Mutating an antibody against a Demequina DUF6457 protein

Our starting design is an antibody Fv whose heavy-chain loops rest on a helix of the target, a DUF6457 domain-containing protein from Demequina, while its light chain covers the adjoining loop and preceding helix. All structures and binding effects here are model predictions, not experimental findings.

Target: MTEPATLDDWTAAVEAALGLAPGTVDTDAVLDLVREVAHGVMRPAGPIAAYLVGYAAGAARTDPHDGILAVEELVNGWESP

Starting design: VH: QVQLQQSGAELVRPGTSVKVSCKASGYNFKYLPIQWIKQRPGQGLEWIGVIYPKFDKIDYNANFKGKATLTADKSSSIVYMQLSSLTSDDSAVYFCARPAVALGFAFAYWGQGTTLTVSS VL: DVVMTQTPLSLPVSLGDQASISCSSSQSVLNGFGINQLHWYLQKPGQSPKLLIYKASDRFSGVPDRFSGSGSGTYFTLKISRVEAEDLGVYFCSQSLYRPATFGGGTKLEIK

Here is the predicted structure of the unmutated complex.
Amino acid sequence: MTEPATLDDWTAAVEAALGLAPGTVDTDAVLDLVREVAHGVMRPAGPIAAYLVGYAAGAARTDPHDGILAVEELVNGWESP
Amino acid sequence: QVQLQQSGAELVRPGTSVKVSCKASGYNFKYLPIQWIKQRPGQGLEWIGVIYPKFDKIDYNANFKGKATLTADKSSSIVYMQLSSLTSDDSAVYFCARPAVALGFAFAYWGQGTTLTVSS
Amino acid sequence: DVVMTQTPLSLPVSLGDQASISCSSSQSVLNGFGINQLHWYLQKPGQSPKLLIYKASDRFSGVPDRFSGSGSGTYFTLKISRVEAEDLGVYFCSQSLYRPATFGGGTKLEIK
């Protein structure tokens, strides 16, 4: 069993296993989203937000970046109290 | 007030390149993507592509790959569209547009349009 | 690409008439959440298009209630209950479910 050499190698392996085109995920955008949600809401919310963005993109046929922007806007309003 | 203000009309020769600008104001430029639409005289509308300034991510209509190049200057809140190797088929009015909200998808706000005339 | 077909191409009316414009798509524009990604625009001469209706039936801000949209999946209708002079121009339908976004060929609403 061969371990991935980089995060990119892991990501590509997951994309292949799921039948997705190479480069489906924008890793930097997703990691930034998780960081922003974790800091602005709470740490477990980060992975949940990423999952929901991916789900919405599939179900609604949206670009994942649109969902990321929408969630980030919610985080900004969440911090305002 | 949301405003997309485009650069002025261009009269250019075939084989050259042109760069059209779209300056966004009245909102946080990074929050919403900007899209470009072509309208040829007496013809319909064509979607050229979209740029997400926050991510520097671009998606092109396959018909415009190699023809159009989208860029953004986040410090000035300007999106640029460069059209290369111009022909008479590129003569059109070009619009930039954005949605009302991130998942809005309809083109809620439009620039005033930039007329490009390519003549020999 | 999703082909959007509008009828009629030209619609002559008298002021006060009801007007009806149809738009069909070569495949369904209903997304996985049951939302139709179908929108209507009006372009007046010398102007940029203006959004009228989004998601098949929702009026955009400032759009009078004499405009109504209906339909689902592959067939949609825009109705104007009482045409006014400010309603004249070219109407476009558009789908945003599939990239590239695509537009109908337009319907010119004009005075008889």

Numbering runs sequentially along each chain. In CDR-H2, heavy Tyr52 hydrogen-bonds to target Asp66, heavy Phe55 lies against target Ala29, His65, Ile68 and Leu69, and heavy Lys54 pairs with target Glu36 and Glu72. The light chain reaches the target from Tyr55 to Asp66. Each variant is compared with the template, the best design so far.

Can we order light F33V with light L97Q without worrying about losing binding? Prediction: yes, binding should hold steady. In CDR-L1, Phe33 covers target Tyr55, Ala56, Ala59 and Ala60, whereas the smaller valine reaches only Ala59. In CDR-L3, Gln97 trades leucine's contact with target Arg61 for a hydrogen bond to the Ala60 backbone. The changes may offset each other, and the template stays.

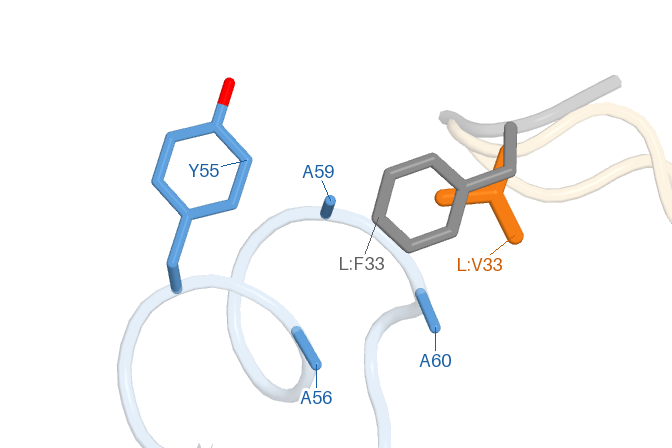
Light F33V beside target Tyr55, Ala56, Ala59 and Ala60, with the old side chain gray, the new one orange and target residues blue. These views use one predicted model apiece and draw its polar contacts as dashes; the text counts only contacts that most of the models share.

Do heavy P99I and light L97Y make the binder stick better? Prediction: yes, they improve binding. Light Tyr97 spreads across target Ala60 as well as Arg61, plausibly thanks to its broad ring. In CDR-H3, Ile99 grazes target Asp66, where proline had no steady contact. Heavy Lys57 gains a salt bridge to target Asp63, while heavy Ala102 leaves target Leu69 and Ala70. We cannot divide the credit, and both mutations enter the template.

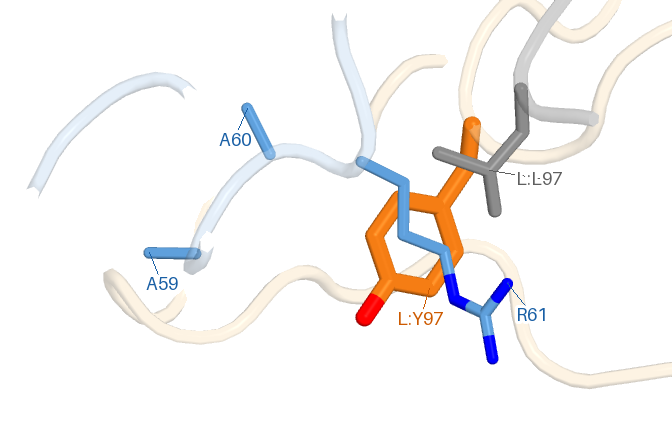
Light L97Y beside target Ala59, Ala60 and Arg61.

Does heavy I99Y with light Y97Q weaken binding? Prediction: no, binding looks unaffected. Heavy Tyr99 turns a glancing contact with target Asp66 into packing and a hydrogen bond. Light Gln97 gives up the ring's coverage of target Ala60 and Arg61 but bonds to the Ala60 backbone. Gains and losses may balance, and we keep the template.

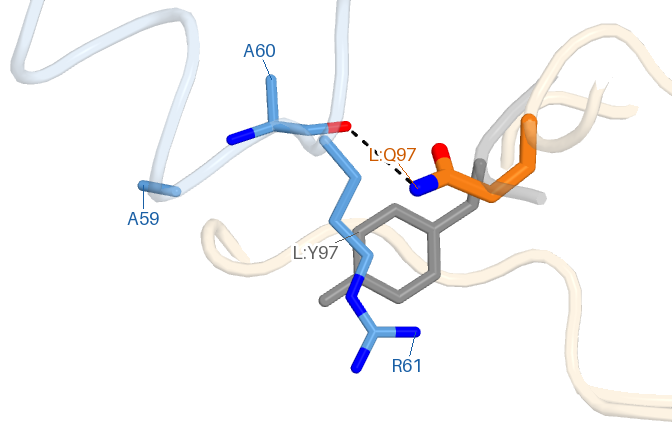
Light Y97Q beside target Ala59, Ala60 and Arg61.

If we introduce heavy Y31L and light Y97K, should the binder improve? Prediction: no, expect a decline. In CDR-H1, Tyr31 rests on target Leu69, but leucine finds no steady partner. Light Lys97 loses target Ala60 and sets a positive charge beside Arg61, which may be unfavorable. Neither mutation is kept.

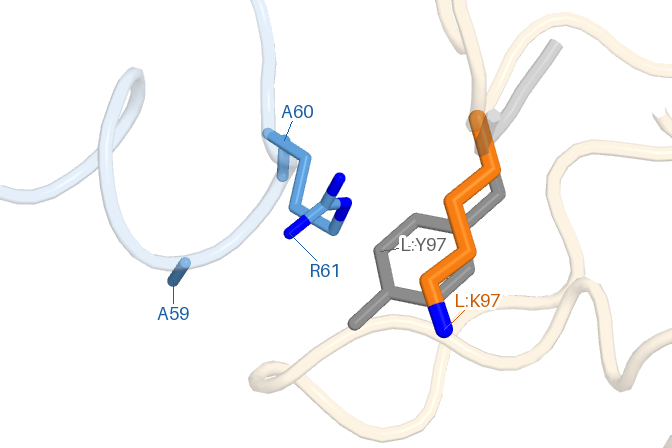
Light Y97K beside target Ala59, Ala60 and Arg61.

How does affinity change with heavy Y31L and light F33L? Prediction: it holds steady. Heavy Leu31 again lacks contact, though heavy Leu32 now meets target Leu69 and heavy Lys30 pairs with target Glu72. Light Leu33 keeps target Tyr55 and Ala59 but loses Ala56. The template stays, and since Y31L is tolerated here, Lys97 becomes the likelier cause of the previous decline.

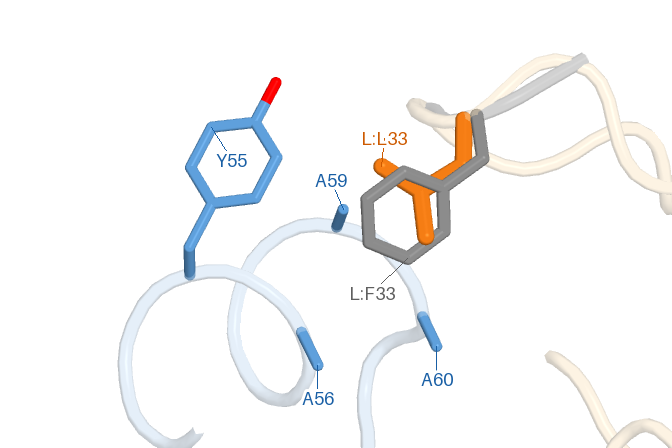
Light F33L beside target Tyr55, Ala56, Ala59 and Ala60.

Can we safely order heavy R98N with heavy I99H? Prediction: no, binding likely drops. In CDR-H3, Arg98 forms a salt bridge with target Glu73 that the short, neutral asparagine cannot replace. His99 hydrogen-bonds to target Asp66, as Tyr99 did without an overall penalty, so the lost charge pair is the likelier explanation. We retain the template.

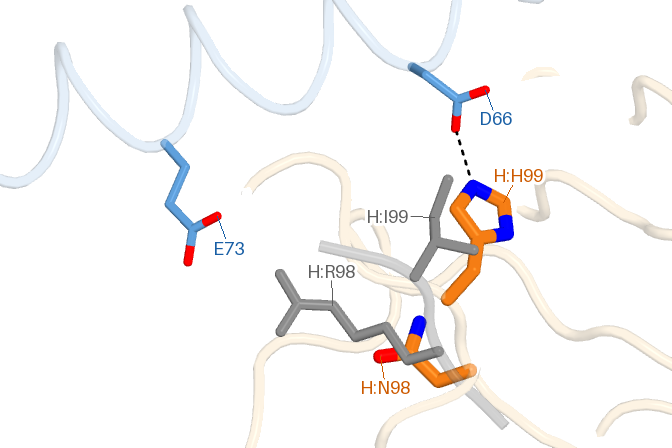
Heavy I99H and R98N beside target Asp66 and Glu73.

Would heavy F55N give the binder a better grip? Prediction: no, it makes binding far worse. The template's phenylalanine lies against target Ala29, His65 and Leu69, and with asparagine there is no reliable placement of the antibody. A small polar amide probably cannot cover this largely nonpolar patch. Phe55 stays.

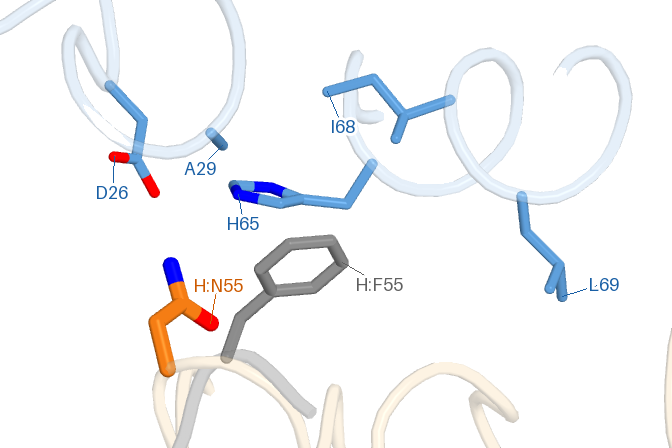
Heavy F55N beside target Ala29, His65, Ile68 and Leu69.

Does heavy K54N with light Y97Q weaken binding? Prediction: yes, it does. Heavy Asn54 merely brushes target Leu69, giving up lysine's salt bridge to target Glu72. Light Gln97 again swaps ring packing for a bond to the target's Ala60 backbone. Glutamine there has appeared in level variants, which points toward the missing lysine without isolating it. Both mutations are dropped.

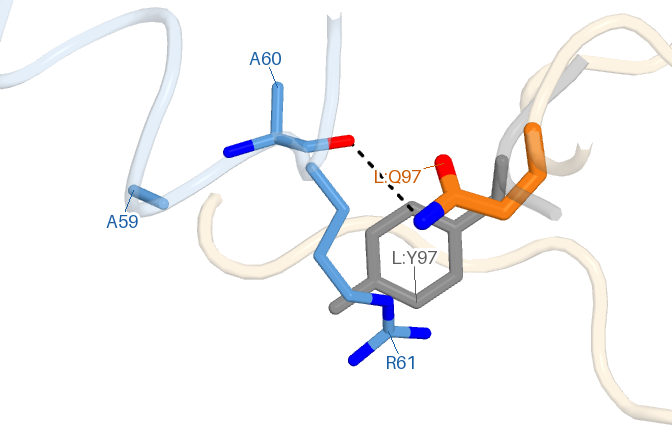
Light Y97Q beside target Ala59, Ala60 and Arg61.

Should we expect an improvement from heavy Y52E? Prediction: no, expect a steep decline. Tyr52 packs against target Asp63, His65 and Asp66 and hydrogen-bonds to Asp66. Glutamate removes the ring and would bring negative charge close to those aspartates, which may explain why no convincing binding arrangement emerges. Tyr52 stays.

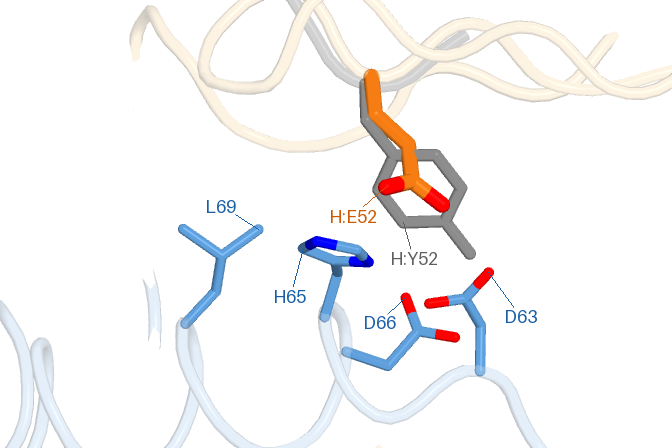
Heavy Y52E, laid onto the template's pose, beside target Asp63, His65, Asp66 and Leu69.

What happens to affinity with heavy F105H? Prediction: it rises. In the template, this CDR-H3 phenylalanine touches target Thr62. Histidine keeps that contact and adds packing and a hydrogen bond to target Asp66, while light Asn31 regains target Ala60. A ring that can donate a hydrogen bond seems better suited to this carboxylate than a purely nonpolar one. His105 joins the template.

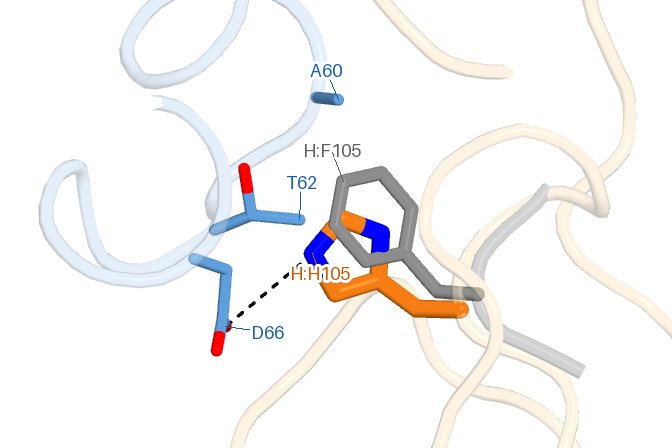
Heavy F105H beside target Ala60, Thr62 and Asp66.

Can we order heavy F55L with light Y97E and count on keeping binding? Prediction: no, binding likely drops sharply. The aromatic contacts with target Ala29, His65 and Leu69 and with target Ala60 and Arg61 give way to an uncertain pose. Leucine is nonpolar but may lack phenylalanine's flat breadth, and glutamate's possible attraction to Arg61 brings no rescue. Either mutation could be responsible, and neither is kept.

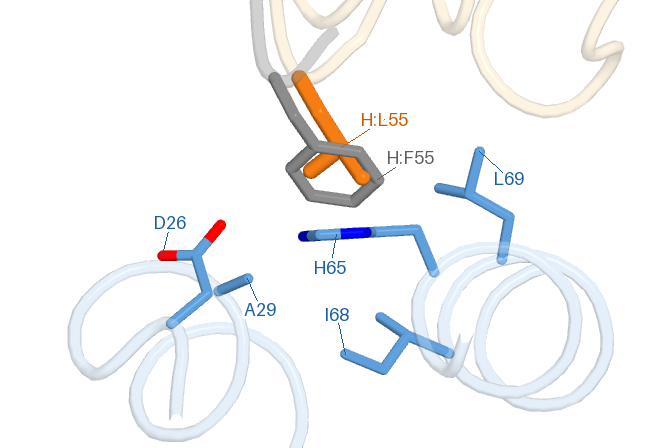
Heavy F55L beside target Ala29, His65, Ile68 and Leu69.

Do heavy Y52S and light Y98W help the binder stick? Prediction: no, they make binding much worse. Light Trp98 rests on target Arg61 just as tyrosine does. Heavy Ser52, however, loses steady contact with the target, including the bond to Asp66. Serine has a hydroxyl but presumably lacks the reach, so removing an unwelcome charge is unlikely to be all this position needs. The template stands.

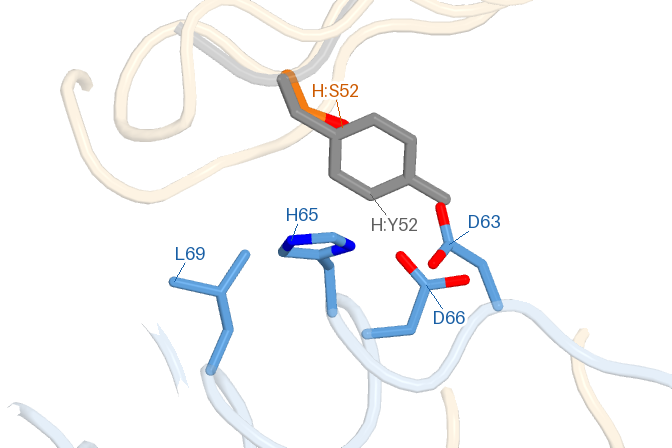
Heavy Y52S beside target Asp63, His65, Asp66 and Leu69.

Does light G32R weaken binding? Prediction: yes, it does. In CDR-L1, Gly32 makes a backbone-to-backbone hydrogen bond with target Ala59. Arginine instead pairs with target Glu72, and the antibody adopts a different pose. The new salt bridge apparently does not repay the loss of the original fit, so we keep glycine.

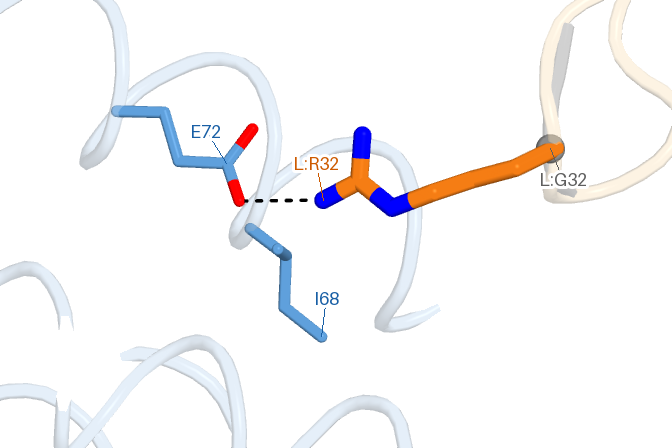
Light G32R, with the template laid onto the variant's pose, near target Ile68 and Glu72.

If we introduce heavy F55Q and light G32L, should we expect a gain? Prediction: no, expect a decline. Heavy Gln55 holds on to target His65 and Leu69 but loses Ala29. Light Leu32 preserves the backbone bond to target Ala59 and adds packing there. Losing the ring is a plausible cause, consistent with the other replacements of Phe55, although leucine could also strain its loop. Neither is adopted.

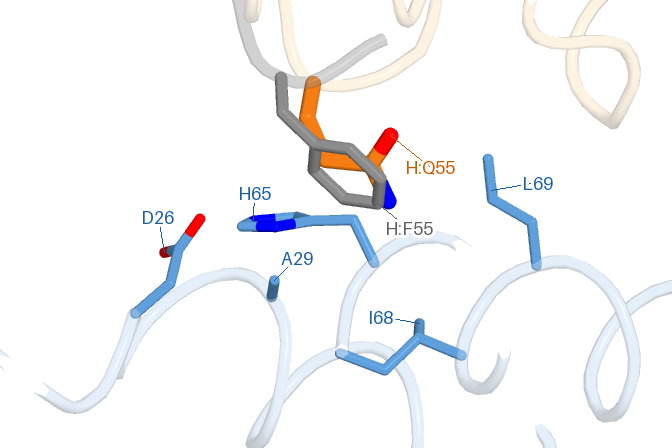
Heavy F55Q beside target Ala29, His65, Ile68 and Leu69.

How does affinity respond to heavy Y27W with heavy P33A? Prediction: it rises markedly. Both sit in CDR-H1. Trp27 grazes target Glu73, where tyrosine had no steady contact, and Ala33 only brushes target Asp66 and Leu69, where proline packed against Leu69. These faint contacts hardly explain the gain. However, heavy Tyr31 now settles against target Glu72, Glu73 and Asn76, suggesting that one or both mutations reposition the loop. Both are kept.

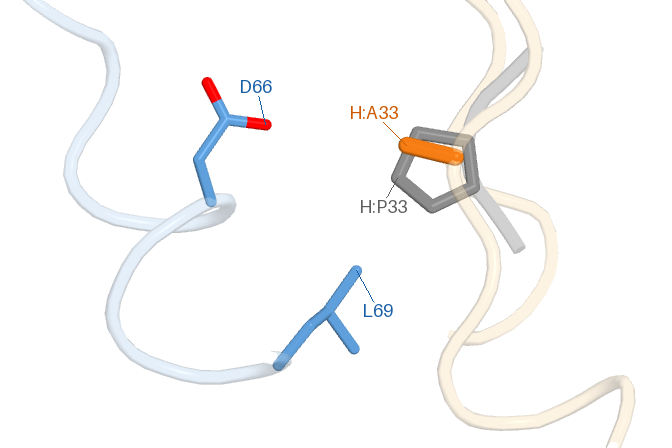
Heavy P33A beside target Asp66 and Leu69.

This variant is the best overall, carrying heavy Y27W, P33A, P99I and F105H and light L97Y. It is predicted to bind far better than the starting design, with a confidently modelled interface.

Final design: VH: QVQLQQSGAELVRPGTSVKVSCKASGWNFKYLAIQWIKQRPGQGLEWIGVIYPKFDKIDYNANFKGKATLTADKSSSIVYMQLSSLTSDDSAVYFCARIAVALGHAFAYWGQGTTLTVSS VL: DVVMTQTPLSLPVSLGDQASISCSSSQSVLNGFGINQLHWYLQKPGQSPKLLIYKASDRFSGVPDRFSGSGSGTYFTLKISRVEAEDLGVYFCSQSYYRPATFGGGTKLEIK

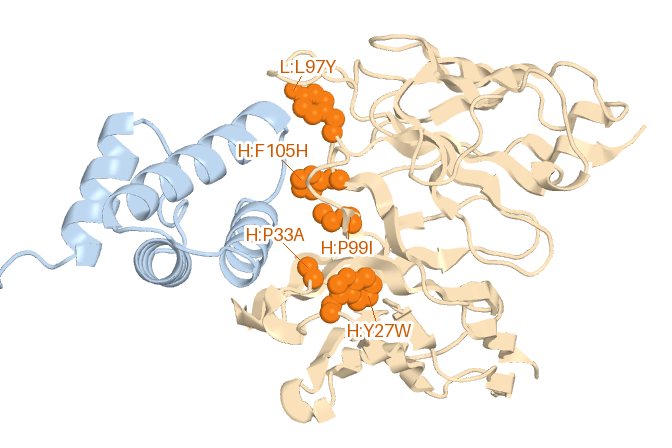
The final complex, with the target pale blue, the binder pale orange and side chains that differ from the start as orange spheres.

What, then, does this target want? The predictions favor aromatic rings in CDR-H2: heavy Phe55 over target Ala29, His65, Ile68 and Leu69, and heavy Tyr52 donating a hydrogen bond to target Asp66. Histidine at heavy 105 supplies Asp66 with another donor. The acidic surface appears to suit positive side chains, with heavy Lys54 facing target Asp32 and Glu72, heavy Lys57 facing Asp63, and heavy Arg98 facing Glu73.

The predictions also favor heavy Trp27 and Ala33 together, with heavy Tyr31 lying along the target helix, and the pairing of heavy Ile99 with light Tyr97, whose ring covers target Ala60 and Arg61. Light 33 seems to tolerate smaller nonpolar residues, while light 32 is best left as glycine. The computed results argue against shrinking the rings at heavy 52 and 55, neutralizing heavy 54 or 98, placing an acid near target Asp66, or putting a charge at light 32 or 97.